Designing a minibinder against a SixA phosphatase

The starting design is a 63-residue minibinder that rests its second and third helices against a SixA phosphatase family protein from Acetobacterium. All structures and binding outcomes here are computer predictions, not measurements.

Target: MKELILIRHGKAEKRGTVFPDRNRRLVLKGINQLNKDIPFLGKYLKNKQAVYLWSSGITRAIETARIIKDICNIDKIETCEFIETGDYDELTDKLSKTEDNCTIIVVGHEPDLSEWTYRFCEKNVIIKKGCALLIEIHQVDQGSGKMRWIAEPGEYQEKIV

Starting binder: MLSIEEAAQIAKDLGFSPLEVEKFKRMVERFLKEQSKKGGNSDYISEEDFEKVYKLFYYLIFN

Backbone model:
Amino acid sequence: MKELILIRHGKAEKRGTVFPDRNRRLVLKGINQLNKDIPFLGKYLKNKQAVYLWSSGITRAIETARIIKDICNIDKIETCEFIETGDYDELTDKLSKTEDNCTIIVVGHEPDLSEWTYRFCEKNVIIKKGCALLIEIHQVDQGSGKMRWIAEPGEYQEKIV
Amino acid sequence: MLSIEEAAQIAKDLGFSPLEVEKFKRMVERFLKEQSKKGGNSDYISEEDFEKVYKLFYYLIFN
């Protein structure tokens, strides 16, 4: 069994205001909200044996991942192209190569995070910027998982158990 | 009355990138899979339902 925590990057500059689009940065409101929320994720992670942090290479995702890394004291961020492209098969391939009882945090984008949640859990969700969602992965190759919690911005203390 | 490829072409014509069009196509495919579970068509999306899926895609991309 593995834990997969899907996190959508925080609130960023509006689409169409920065060129190229991949260079859009988090806005102050997004940064401030992550700083309020991520400590509660950090509390959840304290007793986990192995925690990995994977991110899209897009600026707003990397900036979100850096906040997570620093607050949760995670060793490093691994940048994965499949998180930018939303490639489910590459996600499952990489998950299959991790040890049991690890926790993987993925910082990515909509609509991919919702599509992956559907593939693992057959649940339709909408994942807002700054939202975190936990899937317990039972069998990676069968897309077998159970959604345990979803925490929107401002809900991390209440929802992450 | 739209095939998955016709739906994808509409998104392309509206100016979305090739990667965004591929992601939108995945959303349409998920919608049709759910519709098929309810006994509906698995290959074609009505224009009304296309509009719902497109509005969600637009919301997710811009918000």

Helix 2 runs from the target's E84 and T85, past P111, D112 and E115, to Y118. Helix 3 and the binder's tail meet the target's R8, R15, I126 and K129. Each mutant is built on the current lead, initially this design, and compared with it. Mutations always name binder residues.

The first mutant combines L19Q, R26K, L60M and N63E. On the target, L19 touches T85, R26 bonds to D112 and the T85 and G86 backbone, L60 meets R8, E110 and P111, and N63 meets K129. This mutant is predicted to bind far more weakly. No reliable pose emerges, so the cause cannot be located.

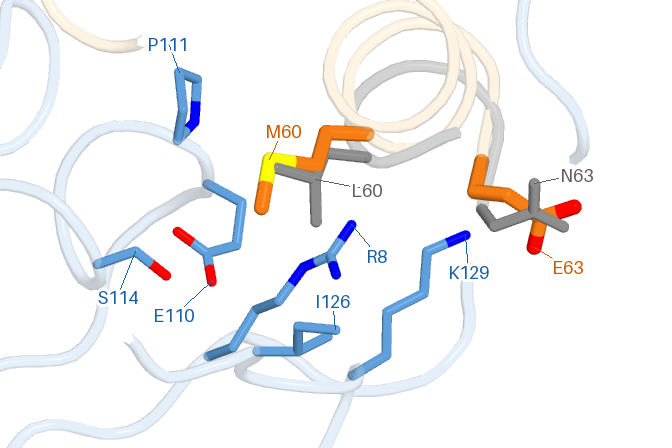
L60M and N63E near target R8, E110, P111 and K129, with old side chains gray, new ones orange and target residues blue. Dashes in these pictures mark polar contacts in a single prediction; a bond that most other predictions lack is treated as absent in the text.

Next come M27R, I61Y, F62D and N63D. M27 lies against target P111, I61 and F62 against target R15, and N63 by target K129. Together the mutations are predicted to destabilize the complex greatly. D63 gains a salt bridge to target R8 and Y61 reaches P111, but K23 and R26 lose their hold on target E84 and T85. The new tail contacts may come at the expense of helix 2.

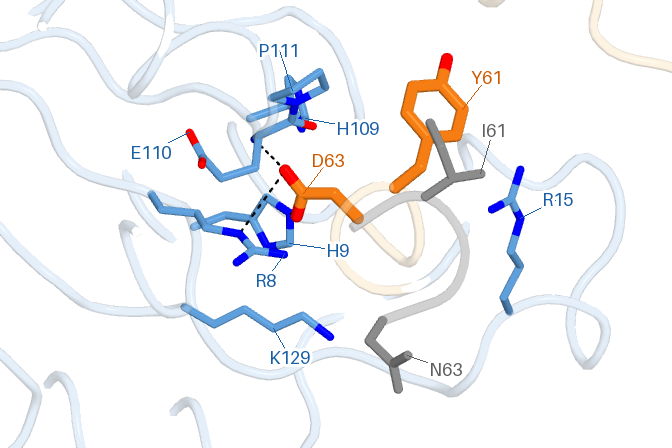
N63D and I61Y near target R8, H9, H109 and P111, with the old binder overlaid on the new pose.

E29R changes a residue with no steady target contact, and F62Y one resting on target R15. The pair is predicted to bind better and becomes the current lead. Y62 still rests on R15 and R29 makes no steady contact. Added positive charge might suit the acidic surface facing helix 2, but the contacts offer no explanation.

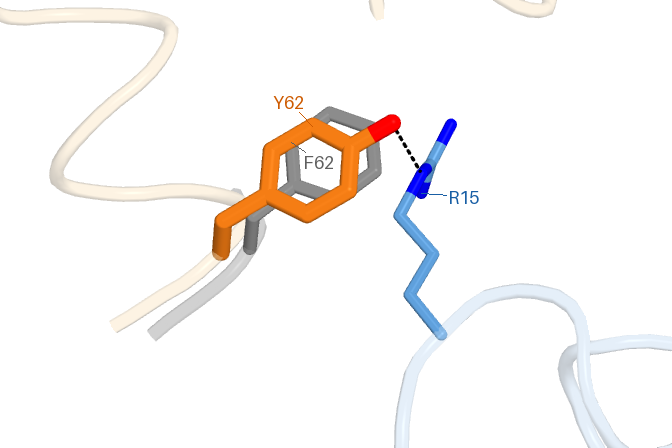
F62Y beside target R15.

L19D, K23A, R26Y and L56R follow. L19 touches target T85 and L56 target I126, while K23 and R26 both bond to target D112 and nearby backbone. Predicted binding is much worse. There is no dependable pose, plausibly because two salt bridges are removed and two greasy contacts become charged.

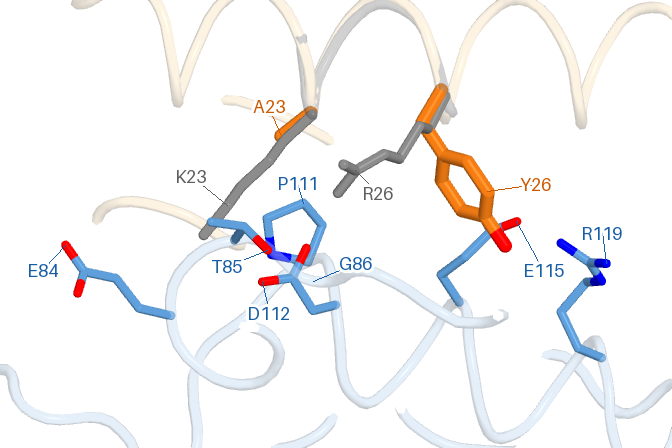
K23A and R26Y overlaid on the earlier pose, near target E84, T85 and D112.

Another mutant carries E20D, K33H, E34L and N63Q. E20 pairs with target R15, E34 hydrogen-bonds to target Y118, N63 grazes target R8 and K129, and K33 has no steady partner. It is predicted to bind much more weakly. Yet D20 keeps the salt bridge, H33 and L34 both touch Y118, and Q63 bonds to K129, so the contacts leave the loss unexplained.

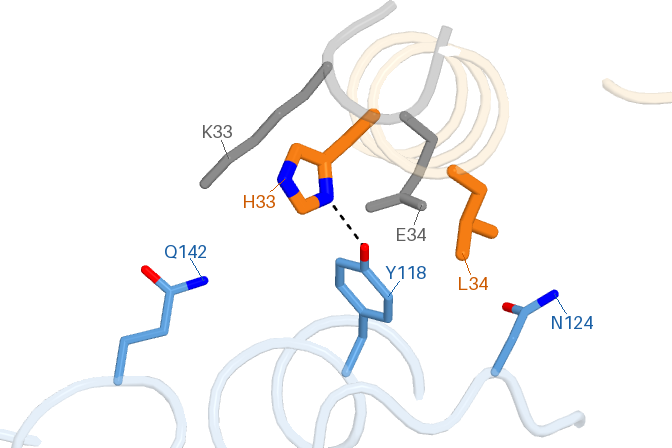
E34L and K33H around target Y118.

Now consider S17T, R30F, L60M and Y62N. S17 has no steady contact, and R30 meets target S114, E115 and Y118. L60 sits by target R8, E110 and P111, and Y62 on target R15. These mutations are predicted to stabilize the complex, and all are carried forward. F30 lies against Y118, M60 keeps the leucine's contacts, T17 touches target D21, and N62 bonds through its backbone to target K129. R26 picks up E115, F57 reaches P111, and E34 leaves Y118. An aromatic partner may suit Y118 while R26 takes over the salt bridge, though no single mutation can be credited.

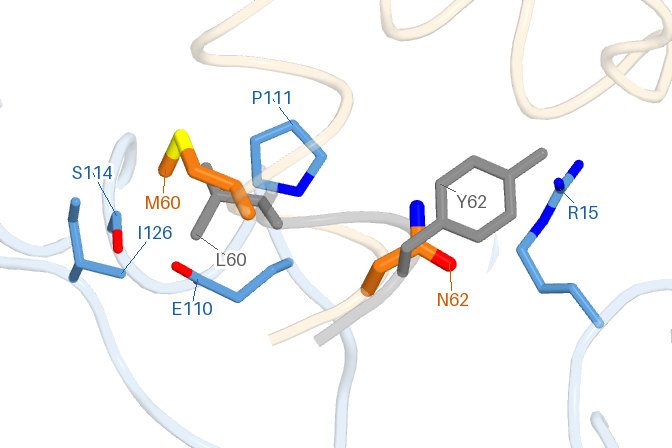
L60M and Y62N near target R15, E110, P111 and I126.

F57I and N62W alter a ring on target P111 and a residue whose backbone bonds to target K129. The mutant is predicted to bind worse. Both contacts survive and W62 adds one with target R15, but L19 leaves target T85. Perhaps the altered shapes shift how the binder sits.

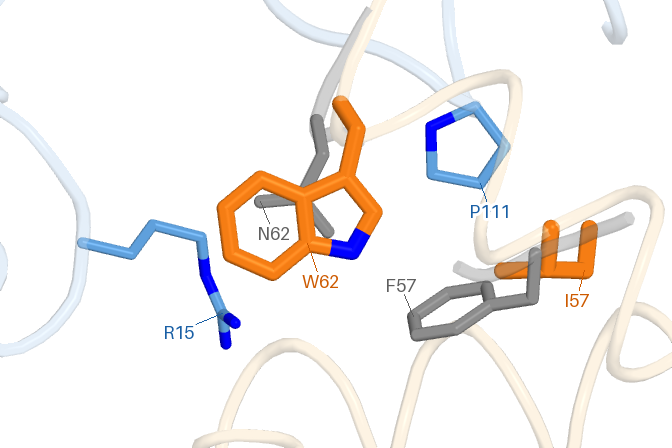
N62W and F57I beside target R15 and P111.

In F16L with Y44R, the phenylalanine only brushes target R15 and the tyrosine has no steady contact. This mutant is predicted to bind more tightly and takes over as the current lead. Neither new side chain adds a contact, but the backbone of binder G15 now hydrogen-bonds to R15. The loop may settle better, or the extra positive charge may help.

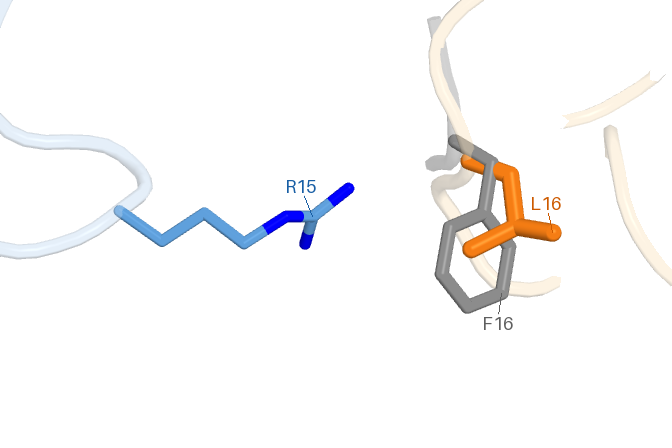
F16L beside target R15.

L56T and N63F replace residues that by now only graze the target, L56 at I126 and N63 at R8, I126, K128 and K129. Predicted binding is about the same, so the lead stays. F63 settles against target I126, I127 and K128, while T56 has no steady contact. The effects may cancel, or both may be small.

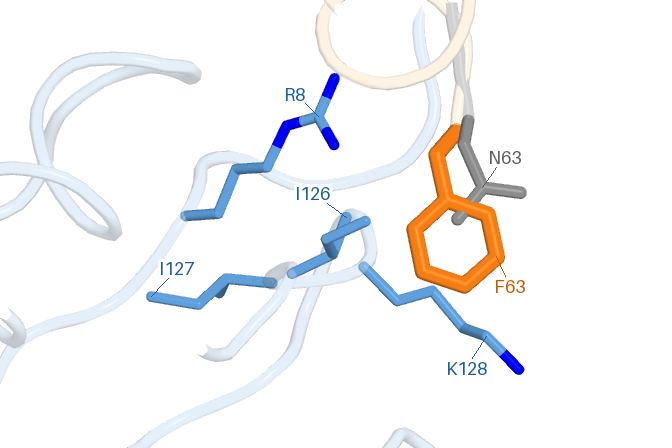
N63F near target I126, I127 and K128.

K33A removes a side chain with no steady partner, and I61V trims a residue whose backbone bonds to target R8. The prediction is essentially unchanged, and neither is kept. V61 makes the same bond, as one would expect of a main-chain contact.

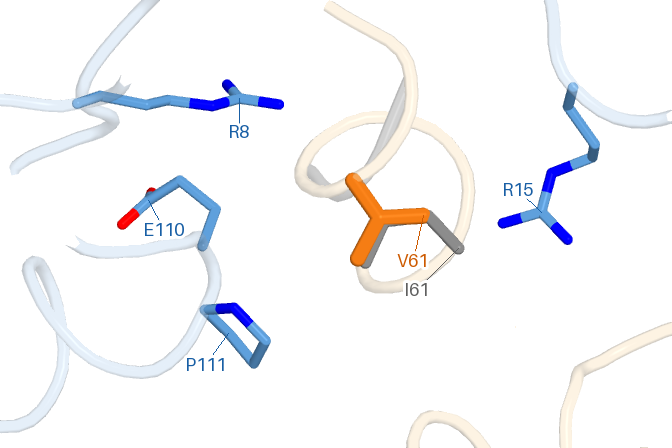
I61V near target R8 and R15.

R26P is paired with N62D. R26 engages target T85, G86, D112 and E115, and the N62 backbone bonds to target K129. The pair is predicted to destabilize the complex severely. D62 keeps its bond, but P26 has no steady contact. Losing the arginine is the likelier cause, and proline can also distort a helix.

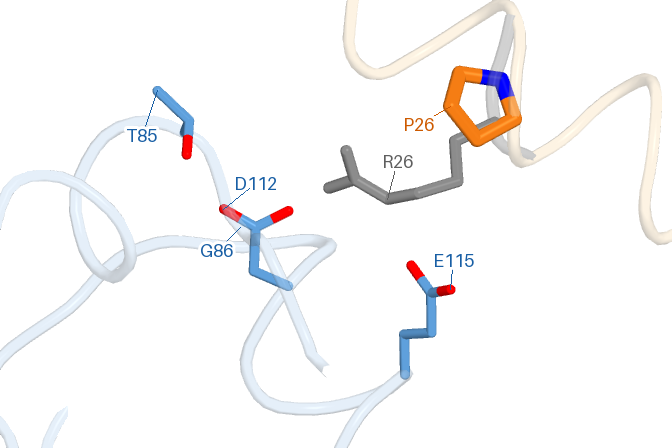
R26P facing target T85, G86, D112 and E115.

K23Y and M27H change neighbors on helix 2. K23 bonds to the target's E84 backbone and D112 and lies against T85 and P111, which M27 also touches. The mutant is predicted to bind far worse. It finds no trustworthy pose, perhaps because a bulky neutral ring cannot replace a slender cation.

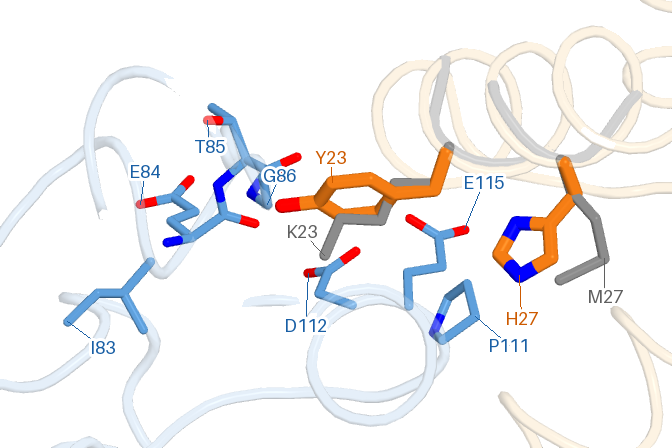
K23Y and M27H overlaid on the earlier pose, near target E84, P111 and D112.

L16D and K23E put acids in place of a light touch on target R15 and the lysine that pairs with target D112. Much weaker binding is predicted. No convincing pose forms, and repulsion between E23 and D112 is a likely contributor.

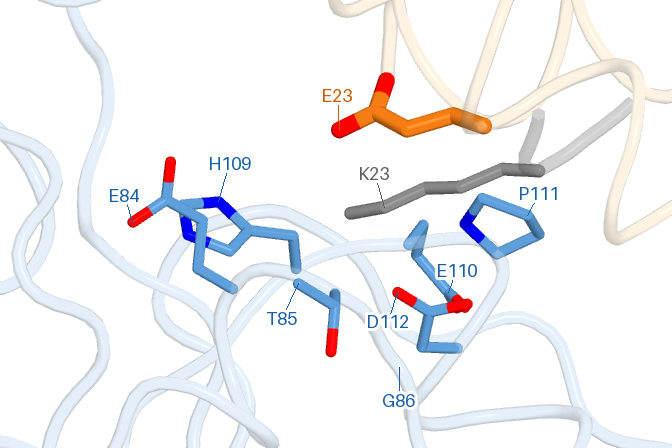
K23E near target E84, E110 and D112.

K23Q changes that same lysine, while L56A shortens a residue just reaching target I126. This mutant is predicted to bind more weakly. Q23 still touches target P111 but loses the bonds to E84 and D112, and R26 loses target E115. Glutamine's long, polar side chain may preserve the pose while lacking the charge this site favors.

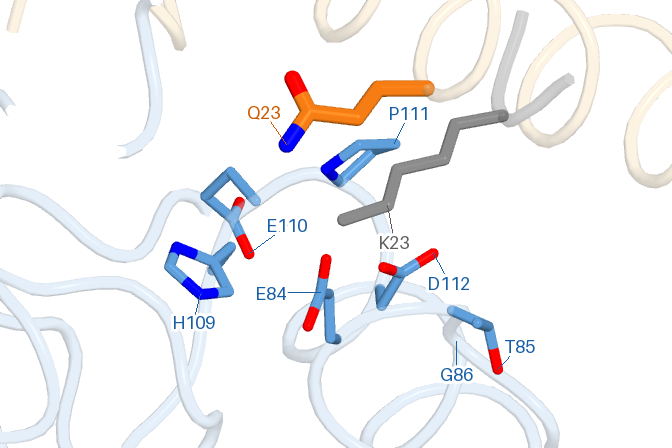
K23Q near target E84, P111 and D112.

K23G removes the side chain bonded to target E84 and D112, and F57W enlarges the ring on target P111. The predicted result is a greatly destabilized complex. No pose is well defined, which fits the loss of the lysine, though the tryptophan may contribute.

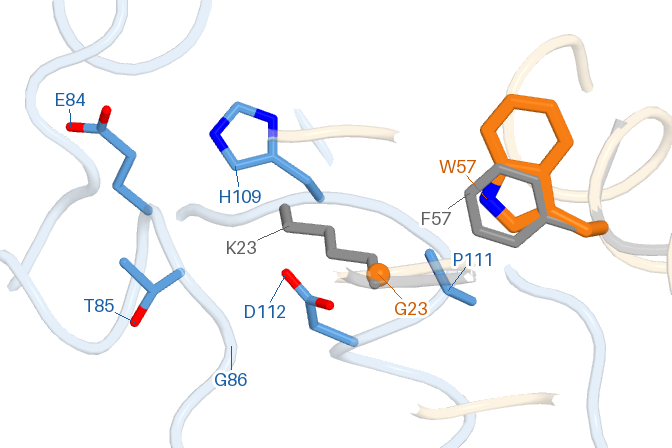
K23G and F57W overlaid on the earlier pose, near target E84, P111 and D112.

G15Q and R26N change the glycine whose backbone bonds to target R15 and the arginine bridging target D112 and E115. The mutant is predicted to bind much worse. Q15 retains the backbone bond, whereas N26 has no steady contact, probably because it is short and uncharged.

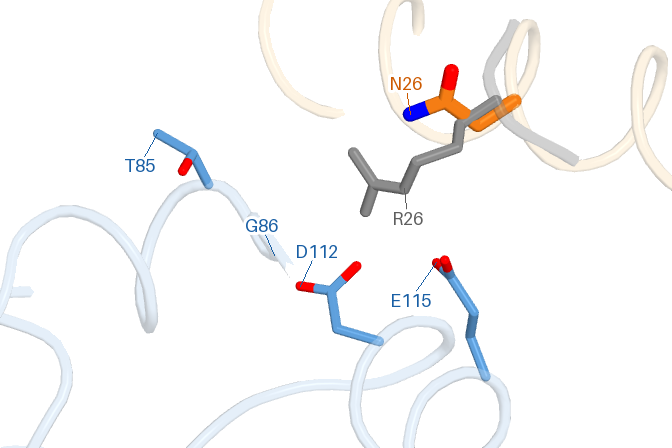
R26N facing target T85, G86, D112 and E115.

The best design is therefore the lead that emerged with F16L and Y44R. It also carries S17T, E29R, R30F, L60M and asparagine at position 62, and is predicted to bind far more tightly than the start.

Final binder: MLSIEEAAQIAKDLGLTPLEVEKFKRMVRFFLKEQSKKGGNSDRISEEDFEKVYKLFYYMINN

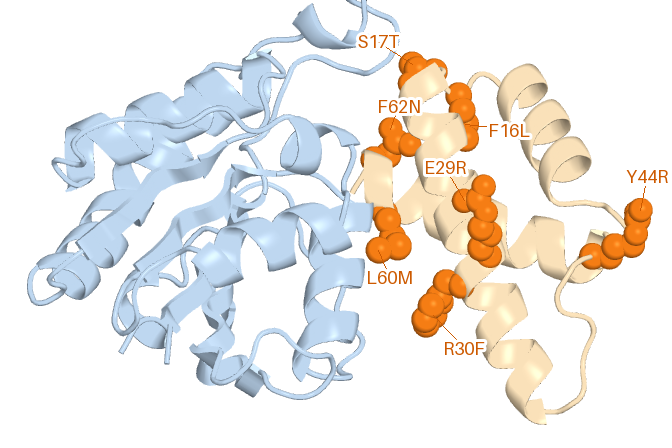
The final complex, with the target pale blue, the binder pale orange and side chains that differ from the start as orange spheres.

Above all, the predictions favor two long, positive side chains on binder helix 2: K23 for the target's D112 and E84 backbone, and R26 for its D112, E115 and T85 backbone. Every mutant replacing either is predicted to bind worse, even one with lysine at 26, although each carries other mutations too.

Around this pair, the favored design places nonpolar side chains: L19 on target T85, M27, F57 and M60 on target P111, and aromatic F30 on target Y118. Target R15 receives a salt bridge from E20 and a backbone bond from G15. Binder positions 60 to 62 hold target R8 and K129 through their backbone, and 33, 56, 61 and 63 tolerate some substitutions. The predictions argue against acidic, neutral or short residues at 23 and 26, and against adding contacts at the tail if they loosen helix 2.